A phenylalanine sits amid the helical surface of this target, an RNA-binding protein from Cytophagales, and a three-helix minibinder is modelled against it. Every structure and binding effect here is computed, and none is measured.

Target: MSYSARNTKSIPMKDAFESFLKVYNLKSKFNETYLVAYWERIMGASIAKRTEKIYIKSGVLFIRLNSAPLSQELLLAKTKLIQLLNTEIGEQVINDVVFI

Starting binder: SVNLSPDLHNEPEVRRMLSLLKRLLTASPKQQRRILRRMAKMVQKNPDLIPKVYEVLERMMAGEIEVELEEEEEDQ

This is the structural model for those sequences.
């Protein structure tokens, strides 16, 4: 969606940036830093405030929350959570979520 | 954590990455390799540049901001 938004000058620059990430094998680093940077926008302020730590390792998103009830709620909705996150990233990156 | 403030496009390192990207579009193959290596070094030192540059490019594509990159005169 956002990739299709149009300003003809910025399209070549974005393509060049994405190519740069591929050439230097930075795609997995991009996905991790993107998720961290956009966590509040994706999940909302309430969840972001209760999130102590997140990171990705081998396709698994690890989440530490300071609320056990919230952890249980998100665990019950794990499949929908994974779908939301991959949609926001724009590709299939997250295969599982673990609450730590 | 990375702050995606409305003023990202004014951060010096973000502006420098955007300038390098713009130069990359018209660079010779030899200059492209030099520019790419410089970009890689910047990202290695500050990985937060990755989402910041991406966000600014998205804002430019959406028409939300315009970024003036004046430093390109160097390689006329």
């Amino acid at each position: 969606m956002s990739y299709s938004a149009r300003n003809t000058k910025s399209i070549p620059m974005k393509d060049a940036f994405e190519s740069f990430l591929k050439v230097y094998n930075l795609k997995s680093k991009f996905n991790e830093t993107y998720l961290v940077a956009y966590w509040e926008r994706i999940m909302g302020a309430s969840i972001a405030k209760r999130t102590e730590k997140i990171y990705i390792k081998s396709g698994v998103l690890f989440i530490r929350l300071n609320s056990a009830p919230l952890s249980q709620e998100l665990l019950l909705a794990k499949t929908k959570l994974i779908q939301l996150l991959n949609t926001e990233i724009g590709e299939q990156v997250i295969n599982d979520v673990v609450f730590i | 954590s990375v702050n995606l403030s409305p003023d990202l496009h004014n951060e010096p390192e973000v502006r420098r990455m955007l300038s390098l990207l713009k130069r990359l579009l018209t660079a010779s193959p030899k200059q492209q390799r030099r520019i790419l290596r410089r970009m890689a070094k910047m990202v290695q030192k500050n990985p937060d540049l990755i989402p910041k540059v991406y966000e600014v490019l998205e804002r430019m594509m959406a028409g939300e901001i315009e970024v003036e990159l004046e430093e390109e005169e160097e390689d006329q």

Each mutant is made from the reference, the best design so far, and compared with it. Substituted residues are the binder's, and the residues they touch are the target's.

Leu36, in helix 2, lies against Phe20 and Tyr24, while Met61, in helix 3, meets Ser10, Ile11 and Lys14. Are Leu36 to Gln and Met61 to Ile predicted to strengthen or weaken binding?

Result: Predicted to strengthen it, and this mutant becomes the reference. Both new side chains keep the old partners, so the contacts offer no clear explanation.

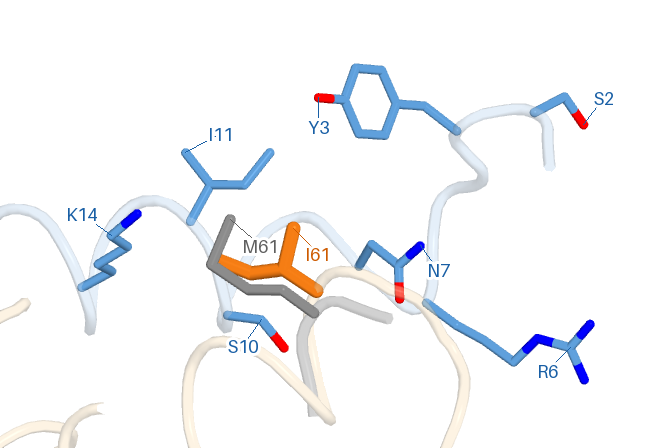
Met61 to Ile near target Ser10, Ile11 and Lys14, with the old side chain gray, the new one orange and target residues blue. In every panel, a dashed line is a polar contact in that particular model; a bond that most other predictions lack is treated as absent in the text.

Ala40, in helix 2, faces Phe20 and Tyr24, and Leu57, in helix 3, touches Met13, Lys14 and Phe17. With Ala40 to Met and Leu57 to Ile, is affinity likely to rise or fall?

Result: Likely to fall. Met40 reaches Leu26, but Ile57 loses Met13 and binder Gln36 loses Tyr24. The longer methionine may crowd its neighbours.

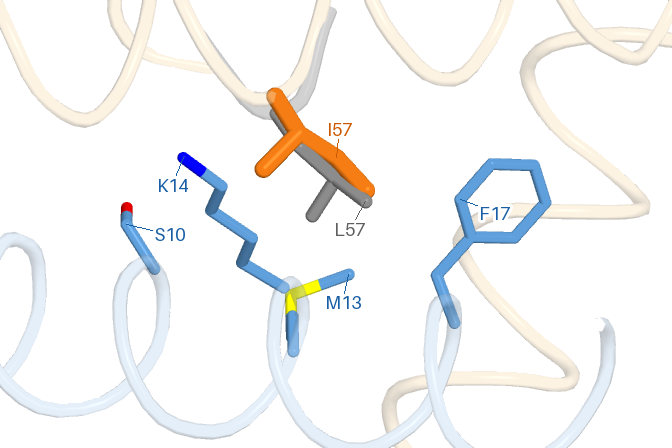
Leu57 to Ile beside target Met13, Lys14 and Phe17.

In helix 1, binder Leu21 rests on Met13, Ala16 and Phe17, and Leu25 on Pro12 and Met13. Do Leu21 to Trp and Leu25 to Gly hurt predicted binding?

Result: Yes, badly, and no reliable complex emerges. Tryptophan may be too bulky, while glycine removes a nonpolar side chain and tends to destabilize helices.

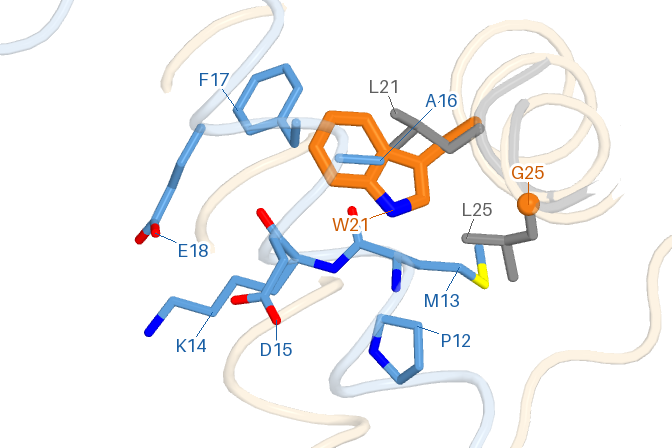
Leu21 to Trp and Leu25 to Gly, overlaid on the reference pose near target Pro12, Met13, Ala16 and Phe17.

In helix 3, Ile50 contacts Lys29 and Phe30, and Tyr54 contacts Lys14, Phe30 and Tyr34. With Ile50 to Gln and Tyr54 to Phe, does predicted binding go down?

Result: Yes, it drops steeply, and the binder's placement becomes uncertain. A polar amide probably suits the Phe30 patch poorly, though losing the tyrosine hydroxyl could also matter.

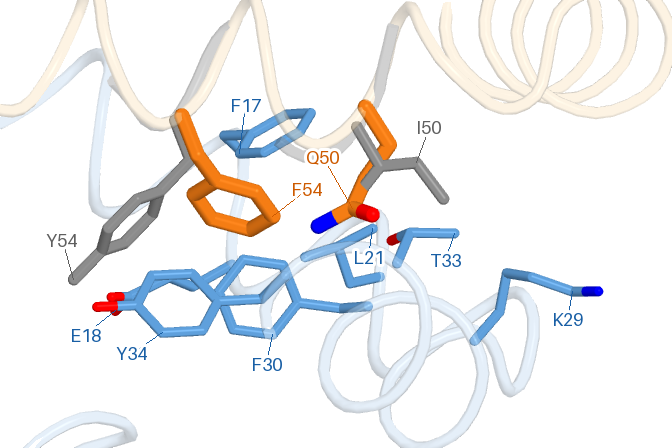
Ile50 to Gln and Tyr54 to Phe, overlaid on the reference pose near target Lys29, Phe30 and Tyr34.

Leu4, in the N-terminal loop, touches Ala37 and Tyr38. Glu55, in helix 3, hydrogen-bonds to Tyr38 and forms a salt bridge with Arg41. Are Leu4 to Phe and Glu55 to Arg a predicted gain, loss or wash?

Result: A loss. Phe4 keeps the same partners and Arg55 still hydrogen-bonds to Tyr38, but the salt bridge disappears. Placing a positive charge near Arg41 is a plausible cost.

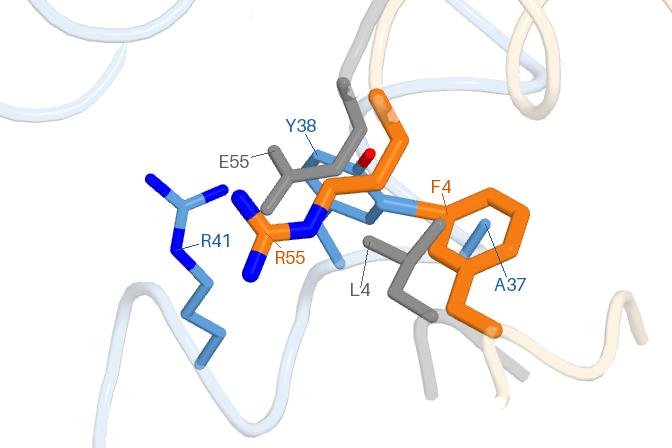
Leu4 to Phe and Glu55 to Arg beside target Ala37, Tyr38 and Arg41.

Pro51, in helix 3, sits on Thr33 and Ala37, and Leu4 shares Ala37 while touching Tyr38. Should Leu4 to Tyr and Pro51 to Ser strengthen or weaken modelled binding?

Result: Predicted to weaken it. Tyr4 retains only Ala37, and Ser51 trades proline's partners for Tyr34. Nonpolar packing at this end probably suffers.

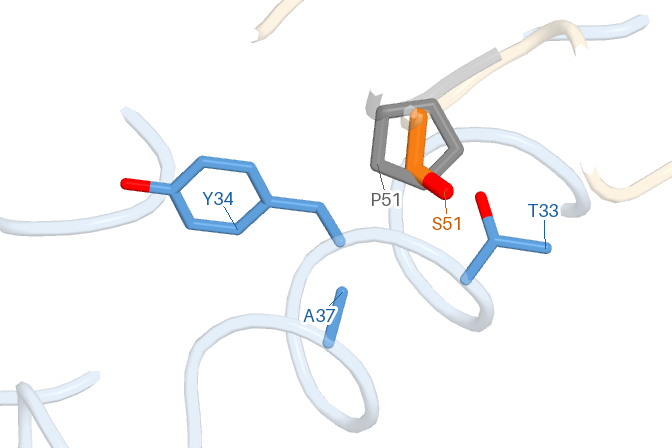
Pro51 to Ser beside target Thr33, Tyr34 and Ala37.

Ile50 lies against Lys29 and Phe30, and Glu55 engages Tyr38 and Arg41. Are Ile50 to Glu and Glu55 to Arg likely to gain or lose affinity?

Result: Likely to lose a great deal, with no dependable pose. The earlier Arg55 mutant stayed docked, which points toward Glu50 and the cost of burying a charge beside Phe30.

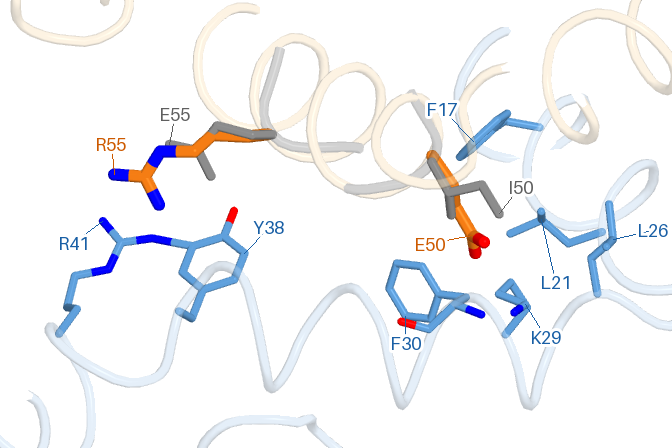
Ile50 to Glu and Glu55 to Arg, overlaid on the reference pose near target Lys29, Phe30, Tyr38 and Arg41.

Tyr54 touches Lys14, Phe30 and Tyr34, and one turn along, Leu57 touches Met13, Lys14 and Phe17. Do Tyr54 to Trp and Leu57 to Gln harm predicted binding?

Result: No, they help, and both enter the reference. Trp54 keeps the tyrosine's partners and adds Phe17 and Glu18, while Gln57 hydrogen-bonds to the Met13 backbone. The broader ring plausibly fills this aromatic patch better, although either substitution could contribute.

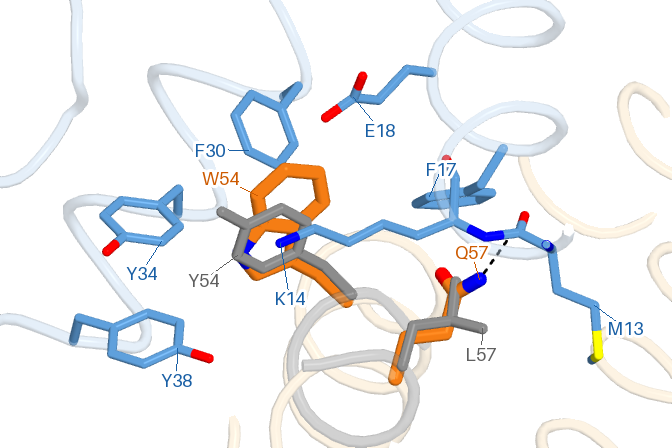
Tyr54 to Trp and Leu57 to Gln among target Met13, Lys14, Phe17, Glu18, Phe30 and Tyr34.

Gln36 now touches Phe20, and Val53, in helix 3, touches Phe17. With Gln36 to Met and Val53 to Phe, is binding expected to go down?

Result: Yes, it drops. Met36 adds Val23 and Tyr24, and Phe53 adds Met13, but binder Leu18 and Leu25 lose Met13. The new ring may push helix 1 aside.

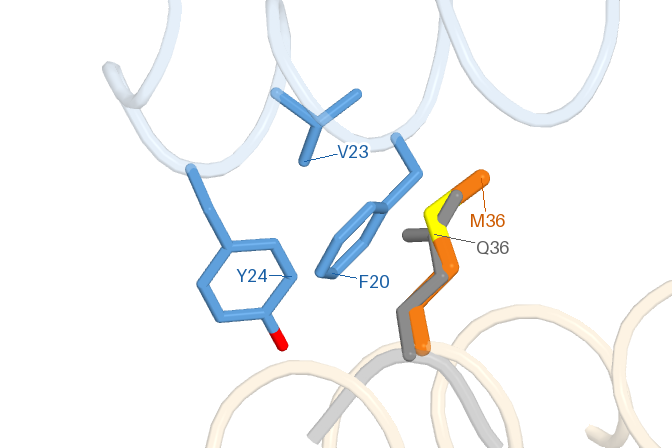
Gln36 to Met beside target Phe20, Val23 and Tyr24.

In helix 1, Met17 only grazes target Phe17, while Leu25 meets Lys9, Pro12 and Met13. Are Met17 to Phe and Leu25 to Tyr a computed gain, loss or wash?

Result: A loss. The new phenylalanine reaches target Phe17 and Phe20, but Tyr25 holds only Pro12, and binder Lys22 loses Met13. A poorer fit around Met13 may outweigh the added aromatic contact.

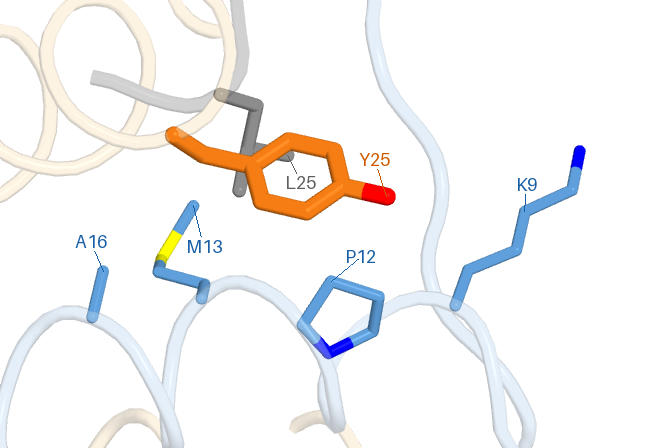
Leu25 to Tyr beside target Lys9, Pro12 and Met13.

Met39, in helix 2, leans on Phe20, and Ile50 on Lys29 and Phe30. Are Met39 to Trp and Ile50 to Met predicted to strengthen or weaken binding?

Result: Predicted to weaken it greatly, leaving no trustworthy pose. Both stay nonpolar, so shape is the likelier problem, whether tryptophan's bulk or methionine's length.

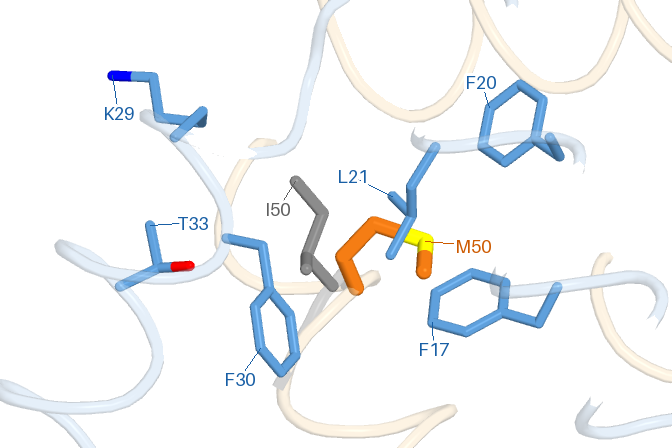
Ile50 to Met, overlaid on the reference pose near target Phe17, Lys29 and Phe30.

Lys22, in helix 1, touches Met13, and Met60, in helix 3, makes a backbone hydrogen bond with Asn7. Is affinity likely to rise or fall with Lys22 to Arg and Met60 to Gly?

Result: Likely to fall. Arg22 keeps Met13, but Gly60 loses the hydrogen bond and just brushes Ser10. Glycine may loosen this end of the helix.

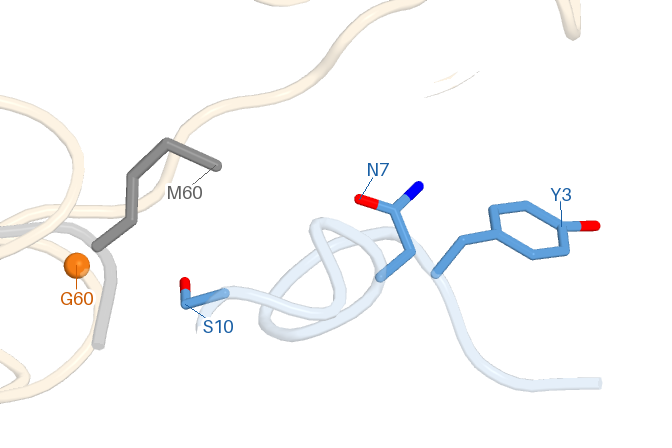
Met60 to Gly near target Tyr3, Asn7 and Ser10.

Leu4 contacts Ala37 and Tyr38, while Gln57 bonds to the Met13 backbone and touches Lys14 and Phe17. Do Leu4 to Phe and Gln57 to Tyr hurt modelled binding?

Result: Yes, severely. Phe4 loses Tyr38, and Tyr57 gives up the hydrogen bond and Phe17, lying instead against Ile11, Met13 and Lys14. The ring may be too large for glutamine's place.

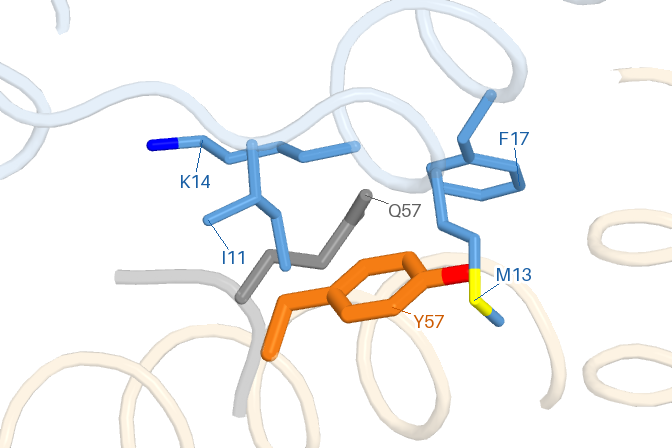
Gln57 to Tyr beside target Ile11, Met13, Lys14 and Phe17.

Ile50 touches Lys29 and Phe30, and Gln57 touches Lys14, Phe17 and the Met13 backbone. With Ile50 to Leu and Gln57 to Leu, does predicted binding go down?

Result: No, it goes up, giving a new reference. Leu50 adds Phe17, and Leu57 lies against Met13 and Phe17. Nonpolar packing around Phe17 probably improves, and the glutamine's hydrogen bond appears dispensable.

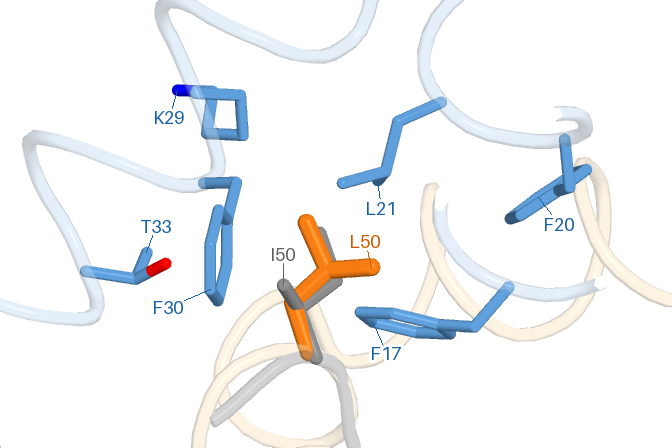
Ile50 to Leu beside target Phe17, Lys29 and Phe30.

Leu18, in helix 1, rests on Met13, and Glu55 pairs with Tyr38 and Arg41. Are Leu18 to Ala and Glu55 to Gln a predicted gain, loss or wash?

Result: A large loss. Ala18 scarcely reaches Met13, and Gln55 loses both hydrogen bond and salt bridge. Binder Glu58 also loses its bridge to Lys14. Reduced packing and lost charge pairing may both count.

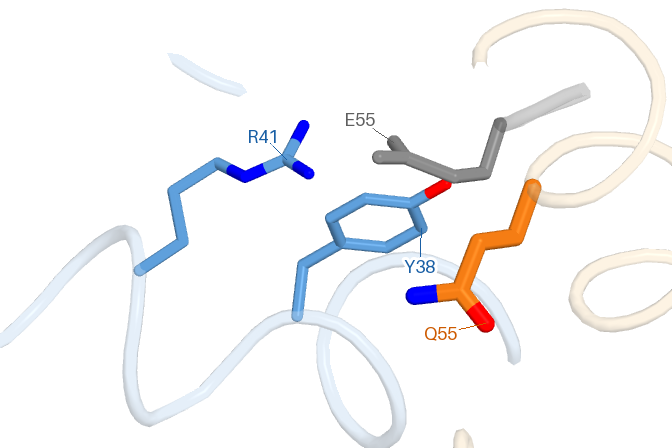
Glu55 to Gln beside target Tyr38 and Arg41.

Pro47, in helix 3, touches Lys29, and Leu57 touches Met13 and Phe17. Should Pro47 to Ala and Leu57 to Ile strengthen or weaken computed binding?

Result: Neither; predicted binding stays about the same, and the reference stands. Ala47 keeps Lys29, while Ile57 keeps Phe17 and exchanges Met13 for Lys14. This hints that Met40 was the costlier substitution in the earlier Ile57 mutant.

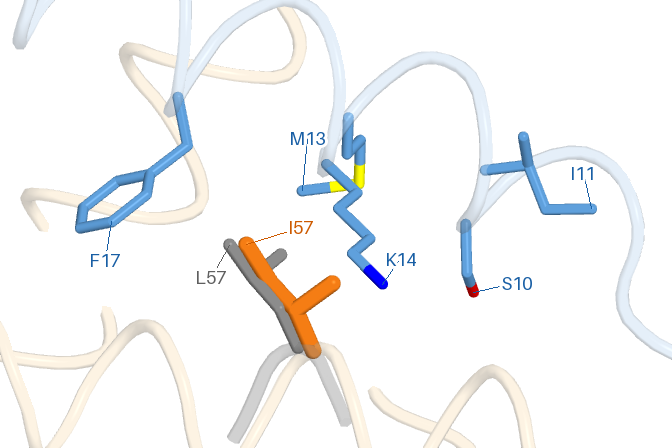
Leu57 to Ile near target Met13, Lys14 and Phe17.

Ala40 faces Phe20 and Tyr24, and Leu50 meets Phe17, Lys29 and Phe30. Are Ala40 to Pro and Leu50 to Phe likely to gain or lose affinity?

Result: Likely to lose heavily, with no credible docked structure. Proline may disrupt helix 2, and phenylalanine may overfill leucine's space.

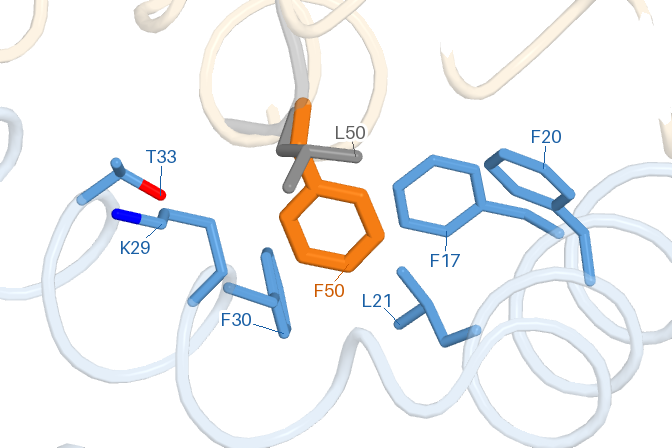
Leu50 to Phe, overlaid on the reference pose near target Phe17, Lys29 and Phe30.

Leu50 sits among Phe17, Lys29 and Phe30, and Ile61 against Ile11 and Lys14. Do Leu50 to Val and Ile61 to Phe hurt predicted binding?

Result: Yes, greatly. Val50 exchanges Lys29 for target Leu21, and Phe61 loses Lys14 while making a backbone hydrogen bond with Ser10. A poorer fit at either position is possible, but the contacts hardly explain so large a drop.

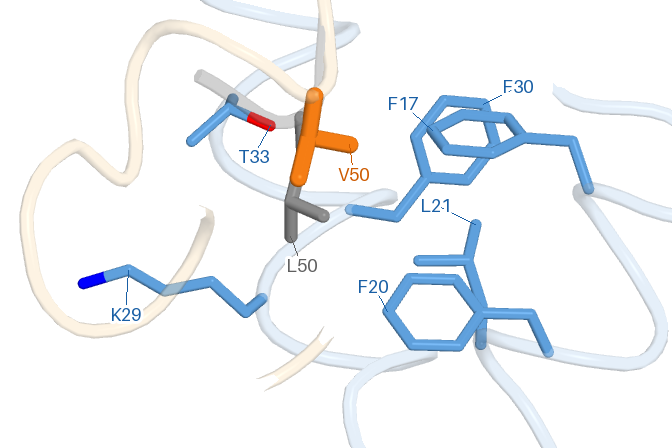
Leu50 to Val beside target Phe17, Leu21, Lys29 and Phe30.

The best design overall carries Leu36 to Gln, Ile50 to Leu, Tyr54 to Trp and Met61 to Ile, with Leu57 restored. It is predicted to bind far better than the start, with a confidently modelled interface.

Final binder: SVNLSPDLHNEPEVRRMLSLLKRLLTASPKQQRRIQRRMAKMVQKNPDLLPKVWEVLERMIAGEIEVELEEEEEDQ

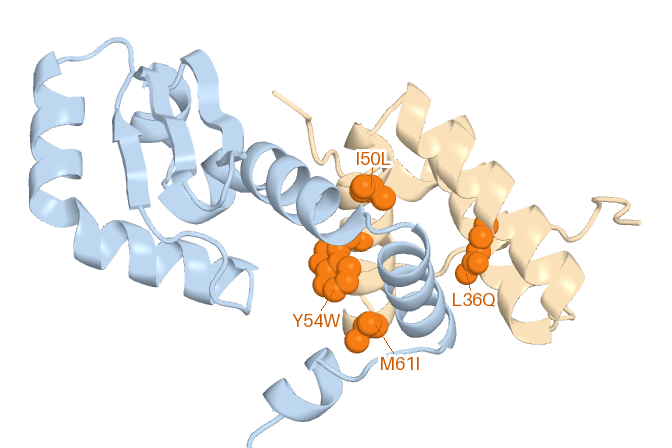
The final complex, with the target pale blue, the binder pale orange and side chains that differ from the start as orange spheres.

Substitutions came in pairs, so preferences at single positions remain inferences. The predictions favor a close nonpolar fit around target Met13, Phe17, Phe20 and Phe30. Binder position 50 looks most selective: leucine fits, isoleucine serves, and every mutant with another residue there fares far worse. Tryptophan suits 54, spanning Phe17, Phe30 and Tyr34, while 57 accepts leucine, isoleucine or glutamine. Glutamate at 55 supplies the negative charge for Arg41 and a hydrogen bond to Tyr38.

Around this core, the predictions favor leucines at 18, 21 and 25 over Met13 and its neighbours, small Ala40 against Phe20 and Tyr24, and Leu4 and Pro51 beside Ala37, with Gln36 and Ile61 at the edges. They argue against polar residues at 50, losing the charge at 55, introducing glycine or proline into helices, and placing aromatic rings where aliphatic side chains already fit.